# Side-chain edits to a minibinder against RsmD

The target is the 16S rRNA (guanine(966)-N(2))-methyltransferase RsmD from a marine metagenome, possibly a single domain of it. Its site spans two helices and neighboring strands and loops, mixing hydrophobic and charged side chains.

Target sequence: MGAIGQDLIGAHVLDLFAGSGALGLEALSRGASSVVFVERSRRALATLRANVQLLDAESRVTVIANDATSFAKSLTSGAYDLALADPPYGRGLASYLIEIFRKSEFASQLWVEHPRTDLMPEFPGLRQRKYGHTVISIVEANP

Starting minibinder, 78 residues: AEEELERIEKLIEENPSRNSKIYMRNYEKLKEKYEKAKSSGDEEEYEKVKKYVPIVFEAVEAYFPAMKSRLSDLITNN

Predicted starting complex, target first:
């Protein structure tokens, strides 16, 4: 109830591993105030920027051309209301991002999609929703 | 270009959402601009629009498969 009940209306959202921008752009359609996208791939950045333009979202968006975990390491506590991440599979990036979040708590919540086979730390602030082979890990910042 | 325009329309129609309405509006503007440039004899404008169409196709094609993720479901439906 509480962990998933994050209200997007007015939220400052961070979309790590942005790809095409679908996650952050849907958050804007649901009432988010702003989205910062982080994406490293030149090709993905081109599609992301095109989608921001096609959805008339430029005034609410910042695009950062950077590595997602490097960018996350630079963040201070409480920088965002919600951080979203759908990292590529098979590289341990989901668990690595969660460890970064445990140290800096750069958002009120972090939502990470990853395969069931990822090795994840266990700690009281981690909640998971399982959908077959896919898991959504939800991490709350400690107040 | 005509093939990509048809594919863009189908992708948007197959994936109705709040953002799909915005995509459709801007797709229709792009389609009109393409058809006008093609028929006008303005070769420079025609080549400019023709070059832009595949960029739009790639962006839209990348958008909607990403919307099938479970994380996307949490954002949109809970």
């Amino acid at each position: 109830m509480g962990a998933i009940g994050q209200d997007l209306i007015g939220a400052h959202v961070l979309d790590l591993f942005a790809g095409s921008g679908a996650l952050g752009l849907e958050a804007l359609s649901r009432g988010a105030s702003s989205v910062v996208f982080v994406e490293r791939s030149r090709r993905a950045l081109a599609t992301l920027r095109a989608n921001v333009q096609l959805l008339d979202a430029e005034s609410r968006v910042t695009v950062i051309a950077n590595d997602a975990t490097s960018f996350a390491k630079s963040l201070t506590s409480g920088a965002y209301d919600l951080a979203l991440a759908d990292p590529p599979y098979g590289r341990g990036l989901a668990s690595y991002l969660i460890e970064i979040f445990r140290k800096s708590e750069f958002a009120s919540q972090l939502w990470v999609e990853h395969p069931r086979t990822d090795l994840m730390p266990e700690f009281p602030g981690l909640r998971q929703r399982k959908y077959g082979h896919t898991v959504i890990s939800i991490v709350e910042a400690n107040p | 270009a005509e093939e990509e325009l048809e594919r863009i329309e189908k992708l948007i129609e197959e994936n109705p959402s709040r953002n799909s309405k915005i995509y459709m509006r801007n797709y229709e503007k792009l389609k009109e601009k393409y058809e006008k440039a093609k028929s006008s004899g303005d070769e420079e404008e025609y080549e400019k629009v023709k070059k832009y169409v595949p960029i739009v196709f790639e962006a839209v094609e990348a958008y909607f498969p990403a919307m099938k993720s479970r994380l996307s479901d949490l954002i949109t439906n809970n």

All structures and binding effects here are computed, not measured. Each trial modifies the reference, the best design so far and initially the starting one. Edited residues belong to the binder, and their contact partners to the target.

## Trial 1: V60->H

V60, in helix 3, grazes target N51 and L54. The main point about V60->H is that it greatly weakens the predicted interaction. No reliable pose emerges, perhaps because a larger, polar ring fits poorly here.

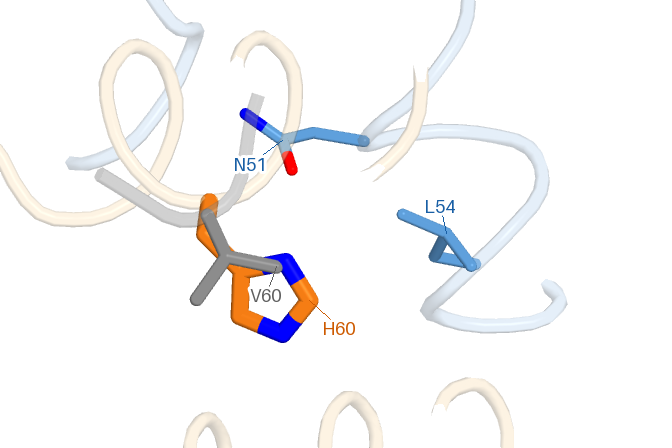
V60->H beside target N51 and L54, with the old side chain gray, the new one orange and target residues blue. Here and below, any dashes link polar atoms that lie close in one sampled model; the text counts only contacts that most of the models share.

## Trial 2: Y23->L/S72->K

Y23, in helix 2, hydrogen-bonds to target N51 and packs against L54 and L55; S72, in helix 4, brushes target L23. The variant is expected to bind far more weakly than the reference. Its placement is uncertain, and either the lost ring or the added charge could be responsible.

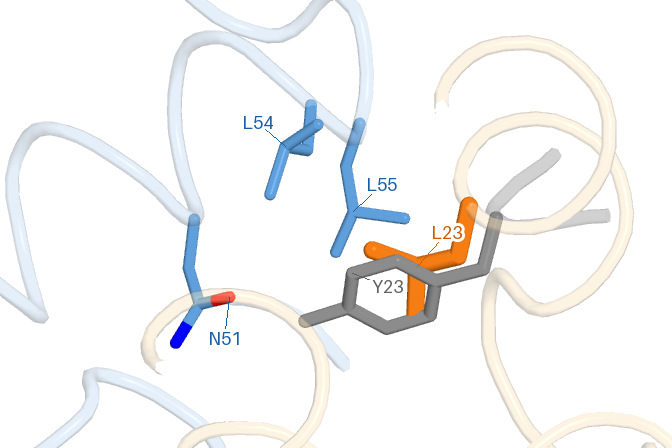
Y23->L with target N51, L54 and L55.

## Trial 3: E58->Q/S69->L/L71->Y/I75->N

E58, in helix 3, forms a salt bridge with target R43, while loop residue S69 makes marginal contact. In helix 4, L71 rests on target L23, W111, E113 and I136, and I75 on L23, E26, A27 and L84. These edits make predicted binding much weaker. No dependable pose remains; polar groups on helix 4's greasy face are one possible cause.

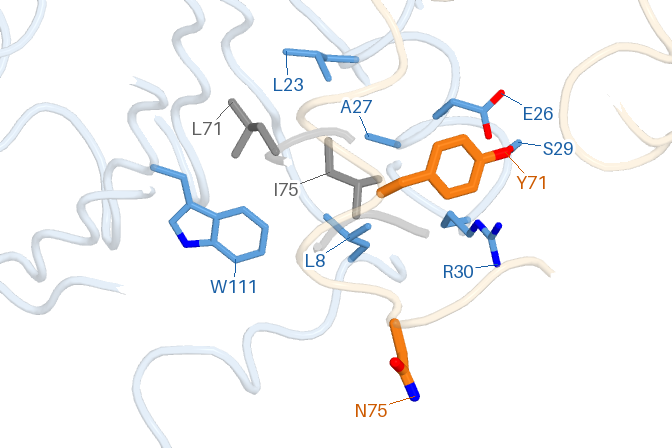
L71->Y/I75->N with target L23, E26, A27 and W111.

## Trial 4: Y23->F/K36->E/R70->P/L74->F

Y23 contacts target N51, L54 and L55, whereas K36, also in helix 2, has no lasting partner. In helix 4, R70 lies against target Y131, T134 and I136, with a backbone hydrogen bond to E113, and L74 against W111 and I136. Notably, this combination strengthens the modelled interaction, and it becomes the reference.

F23 keeps both leucine contacts without the hydrogen bond, and E36 stays outside the interface. P70 packs against target E113, Y131 and T134, while F74 adds M1, R129 and I138 to its partners. The broader ring plausibly covers the hydrophobic strands better, although no edit is isolated.

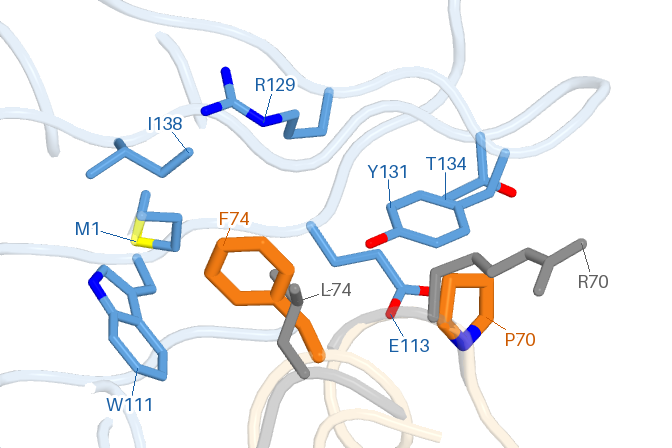
L74->F/R70->P with target M1, W111, E113, Y131 and I138.

## Trial 5: T76->D

T76, in helix 4, leans on target R30. The T76->D variant is expected to bind more strongly and is carried forward. D76 keeps the packing and adds a salt bridge to R30, which probably helps in this setting.

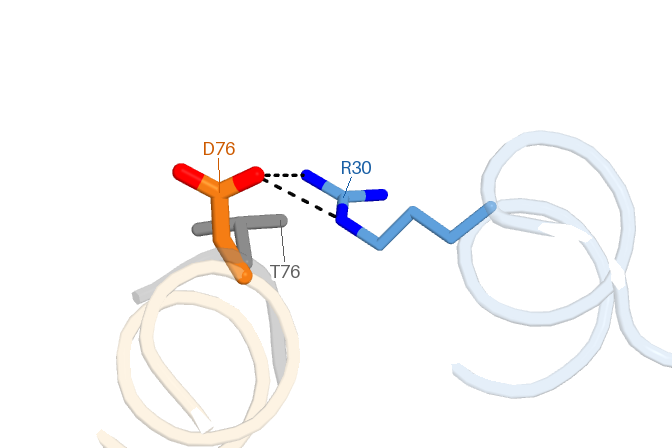
T76->D beside target R30.

## Trial 6: V60->L/M67->V/L71->G/D76->P

In helix 3, V60 skims target N51 and L54, and M67 touches E26. L71 sits among target L23, W111, E113 and I136, and D76 pairs with R30. The edits make computed binding far weaker, leaving no credible pose. Glycine removes a packing side chain and, like proline, can destabilize a helix, but the contributions cannot be separated.

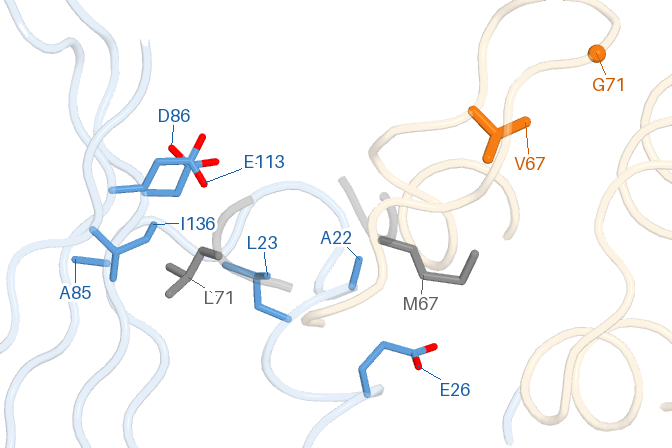
L71->G/M67->V with target A22, L23, E26 and I136.

## Trial 7: N26->Y/P70->K/L71->Y/F74->Y

N26, in helix 2, hydrogen-bonds to target D56 and the L54 backbone. P70, L71 and F74 cover the target strands around W111, E113 and I136. The key finding is that this set sharply weakens the predicted interaction. The binder cannot be placed reliably, possibly because both contact regions are disturbed at once.

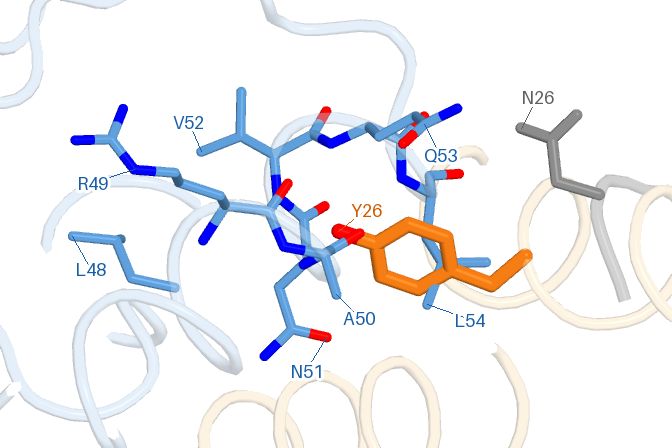
N26->Y with target A50, N51, Q53 and L54.

## Trial 8: N19->Q/N78->Q

Loop residue N19 hydrogen-bonds to target E26 and touches L55; terminal N78 grazes Q6 and W111. The variant is predicted to bind more strongly than the reference and replaces it.

Q19 hydrogen-bonds to the target L25 backbone and packs against S29 and L55. Q78 rests on target W111 and makes a backbone hydrogen bond to R30. Glutamine's extra methylene may improve reach at either position. Meanwhile, binder D76 now lies near the like-charged target E26.

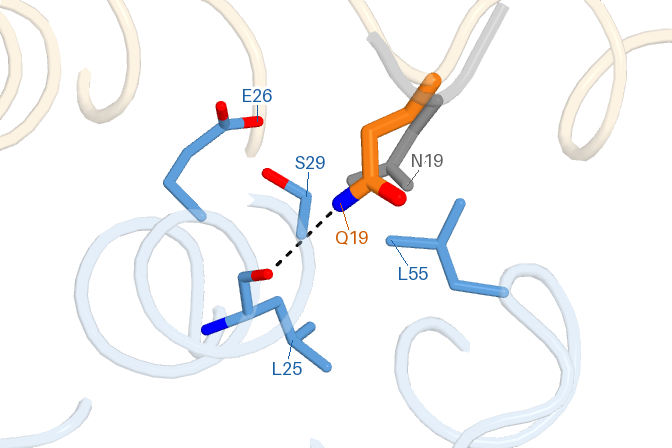
N19->Q with target L25, E26, S29 and L55.

## Trial 9: Y27->L

Y27, in helix 2, only brushes target L54. Y27->L makes essentially no difference to predicted binding and is not kept. L27 has no persistent contact, suggesting a peripheral position.

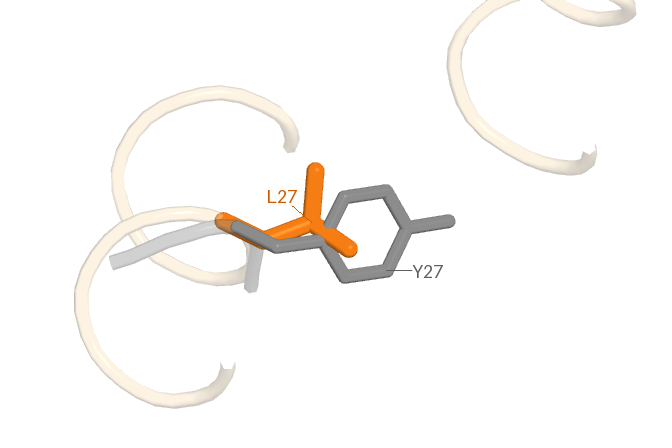
Y27->L, with no target residue near enough to draw.

## Trial 10: L71->F/F74->Y

L71 packs against target L23, W111, E113 and I136, its backbone hydrogen-bonding to E113. F74 covers target I4, W111, I136 and I138. What matters here is that the pair weakens the modelled interaction.

F71 loses both E113 contacts, and Y74 exchanges I4 for R129 and Y131. Binder I75 also leaves target L23 and L84, so the larger side chains may keep helix 4 from seating closely.

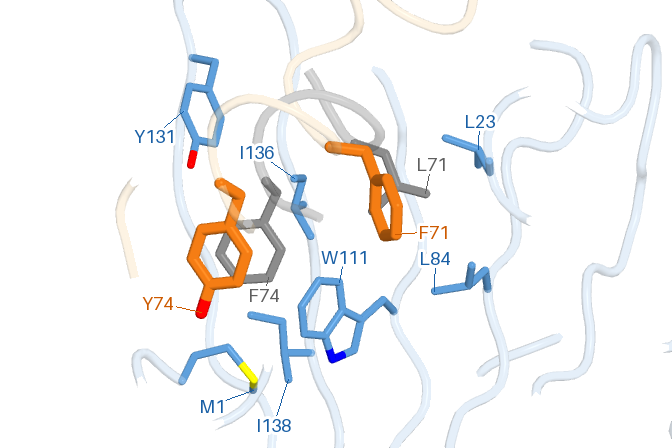
L71->F/F74->Y with target L23, L84, W111, Y131 and I136.

## Trial 11: Q19->N/N26->Q/P70->Y/I75->T

Q19 contacts target L25, S29 and L55, and N26 bonds to L54 and D56. P70 touches target E113, Y131 and T134, and I75 touches L23, L84 and W111. The variant is expected to bind much more weakly than the reference.

The pose shifts. N19 keeps only target L55, Q26 loses D56, and Y70 lies against L23, D86 and E113, hydrogen-bonding to D86. T75 merely grazes target R30. Lost hydrophobic packing and hydrogen bonds probably outweigh the new contacts.

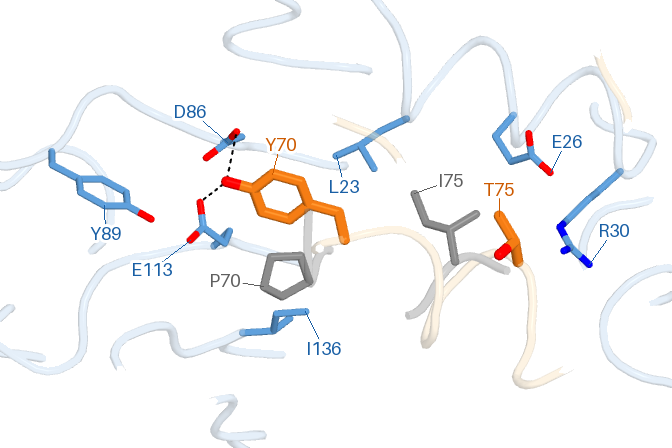
P70->Y/I75->T with target L23, R30, D86 and E113.

## Trial 12: R18->D/Y52->N/A59->S/A66->T

Loop residue R18 lies against target S29 and the like-charged R30. In helix 3, Y52 hydrogen-bonds to target Q53, A59 packs against T47 with a backbone bond to N51, and A66 skims S20, A22 and L23. These edits make predicted binding far weaker. No trustworthy pose shows why, although enlarging two alanines could crowd the interface.

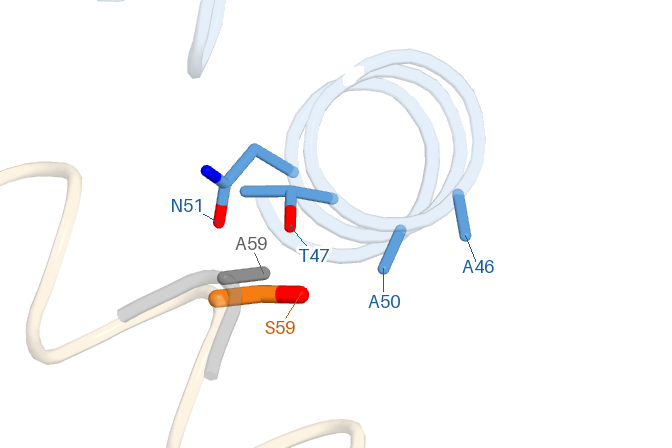
A59->S with target A46, T47, A50 and N51.

## Trial 13: D76->A

D76 now sits near target E26 and makes a backbone hydrogen bond to R30. The point of note is that D76->A leaves the predicted interaction about the same; the reference stands. A76 keeps the backbone bond. The earlier salt bridge is absent from this reference, so the carboxylate may offer little net benefit.

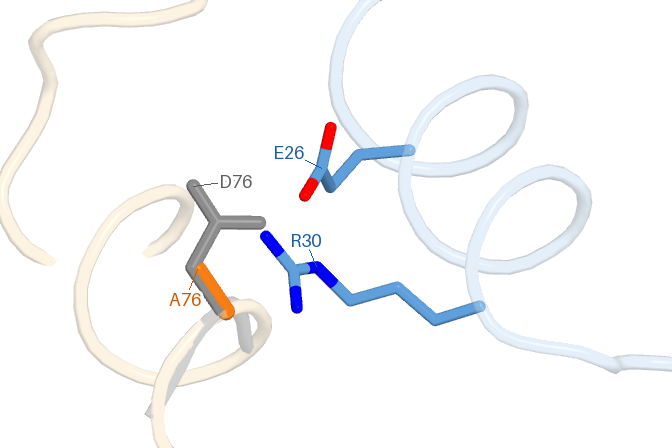
D76->A with target E26 and R30.

## Trial 14: I22->K

I22, in helix 2, packs against target L55. The variant is expected to bind on par with the reference and is not adopted. K22 retains that contact, presumably through its aliphatic stem, although its charge approaches target R60.

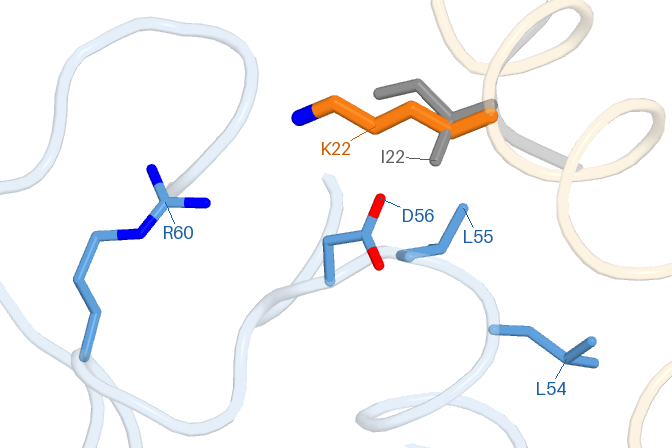
I22->K with target L54, L55, D56 and R60.

## Trial 15: K10->E

K10, in helix 1, has no stable target contact. K10->E makes computed binding no different and is not retained. E10 also stays clear of the target, which likely explains why charge reversal is tolerated.

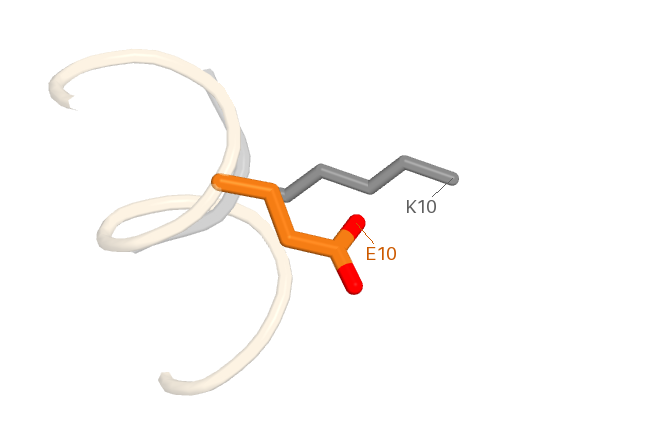
K10->E, with no target residue within drawing range.

## Trial 16: A59->I/M67->H

A59 lies against target T47 and N51, and M67 against E26. The central result is that this pair greatly weakens the predicted interaction. No reliable pose is found. Isoleucine may be too bulky against the target helix, but histidine could also contribute.

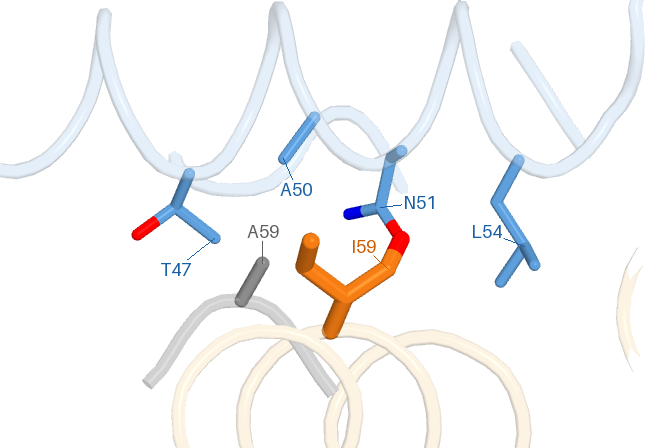
A59->I with target T47, A50, N51 and L54.

## Trial 17: L71->G

L71 nestles among target L23, W111, E113 and I136. The variant is expected to bind far more weakly than the reference, and it has no dependable pose. This single edit shows the position's importance: glycine probably leaves a hydrophobic gap and loosens helix 4.

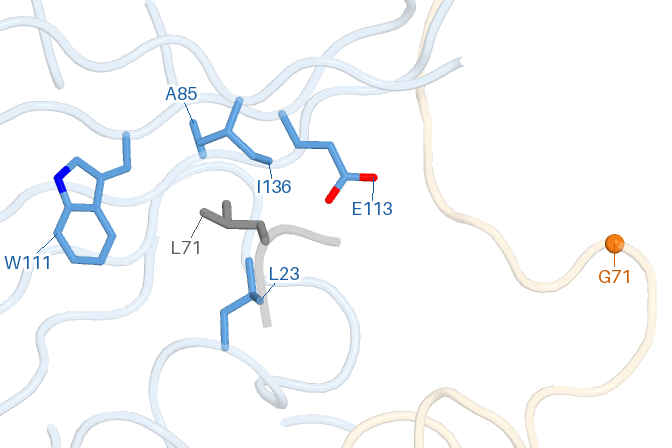
L71->G with target L23, A85, W111, E113 and I136.

## The best design and what the target wants

The best design comes from trial 8 and carries N19->Q/Y23->F/K36->E/R70->P/L74->F/T76->D/N78->Q. Its predicted binding is far stronger than the starting design's, with a confidently modelled interface.

Final sequence: AEEELERIEKLIEENPSRQSKIFMRNYEKLKEKYEEAKSSGDEEEYEKVKKYVPIVFEAVEAYFPAMKSPLSDFIDNQ

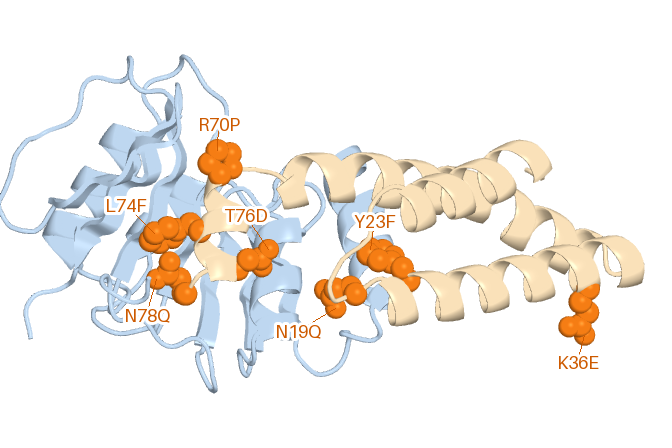
The final complex, with the target pale blue, the binder pale orange and side chains differing from the start as orange spheres.

The predictions favor a hydrophobic face on binder helix 4 against target L23, L84, W111, I136 and I138. Leucine at binder position 71 has the clearest support: glycine alone is very damaging, and every variant with an aromatic there fares worse. P70, F74 and I75 complete this face, though their evidence comes from combined edits.

Around the target helices, the models favor binder F23 and Y63 against target L55, with small side chains at binder positions 59 and 60. Binder Q19 and N26 supply hydrogen bonds, and Q78 packs against target W111. Binder R25 and E58 form salt bridges with target D56 and R43, respectively, although neither is tested alone.

Binder positions 10, 22, 27 and 76 each tolerate a substitution, and the predicted benefit of D76 appears to depend on its surroundings. The predictions argue against extra bulk where helix 3 approaches the target, and against glycine or polar replacements on the packing face of helix 4.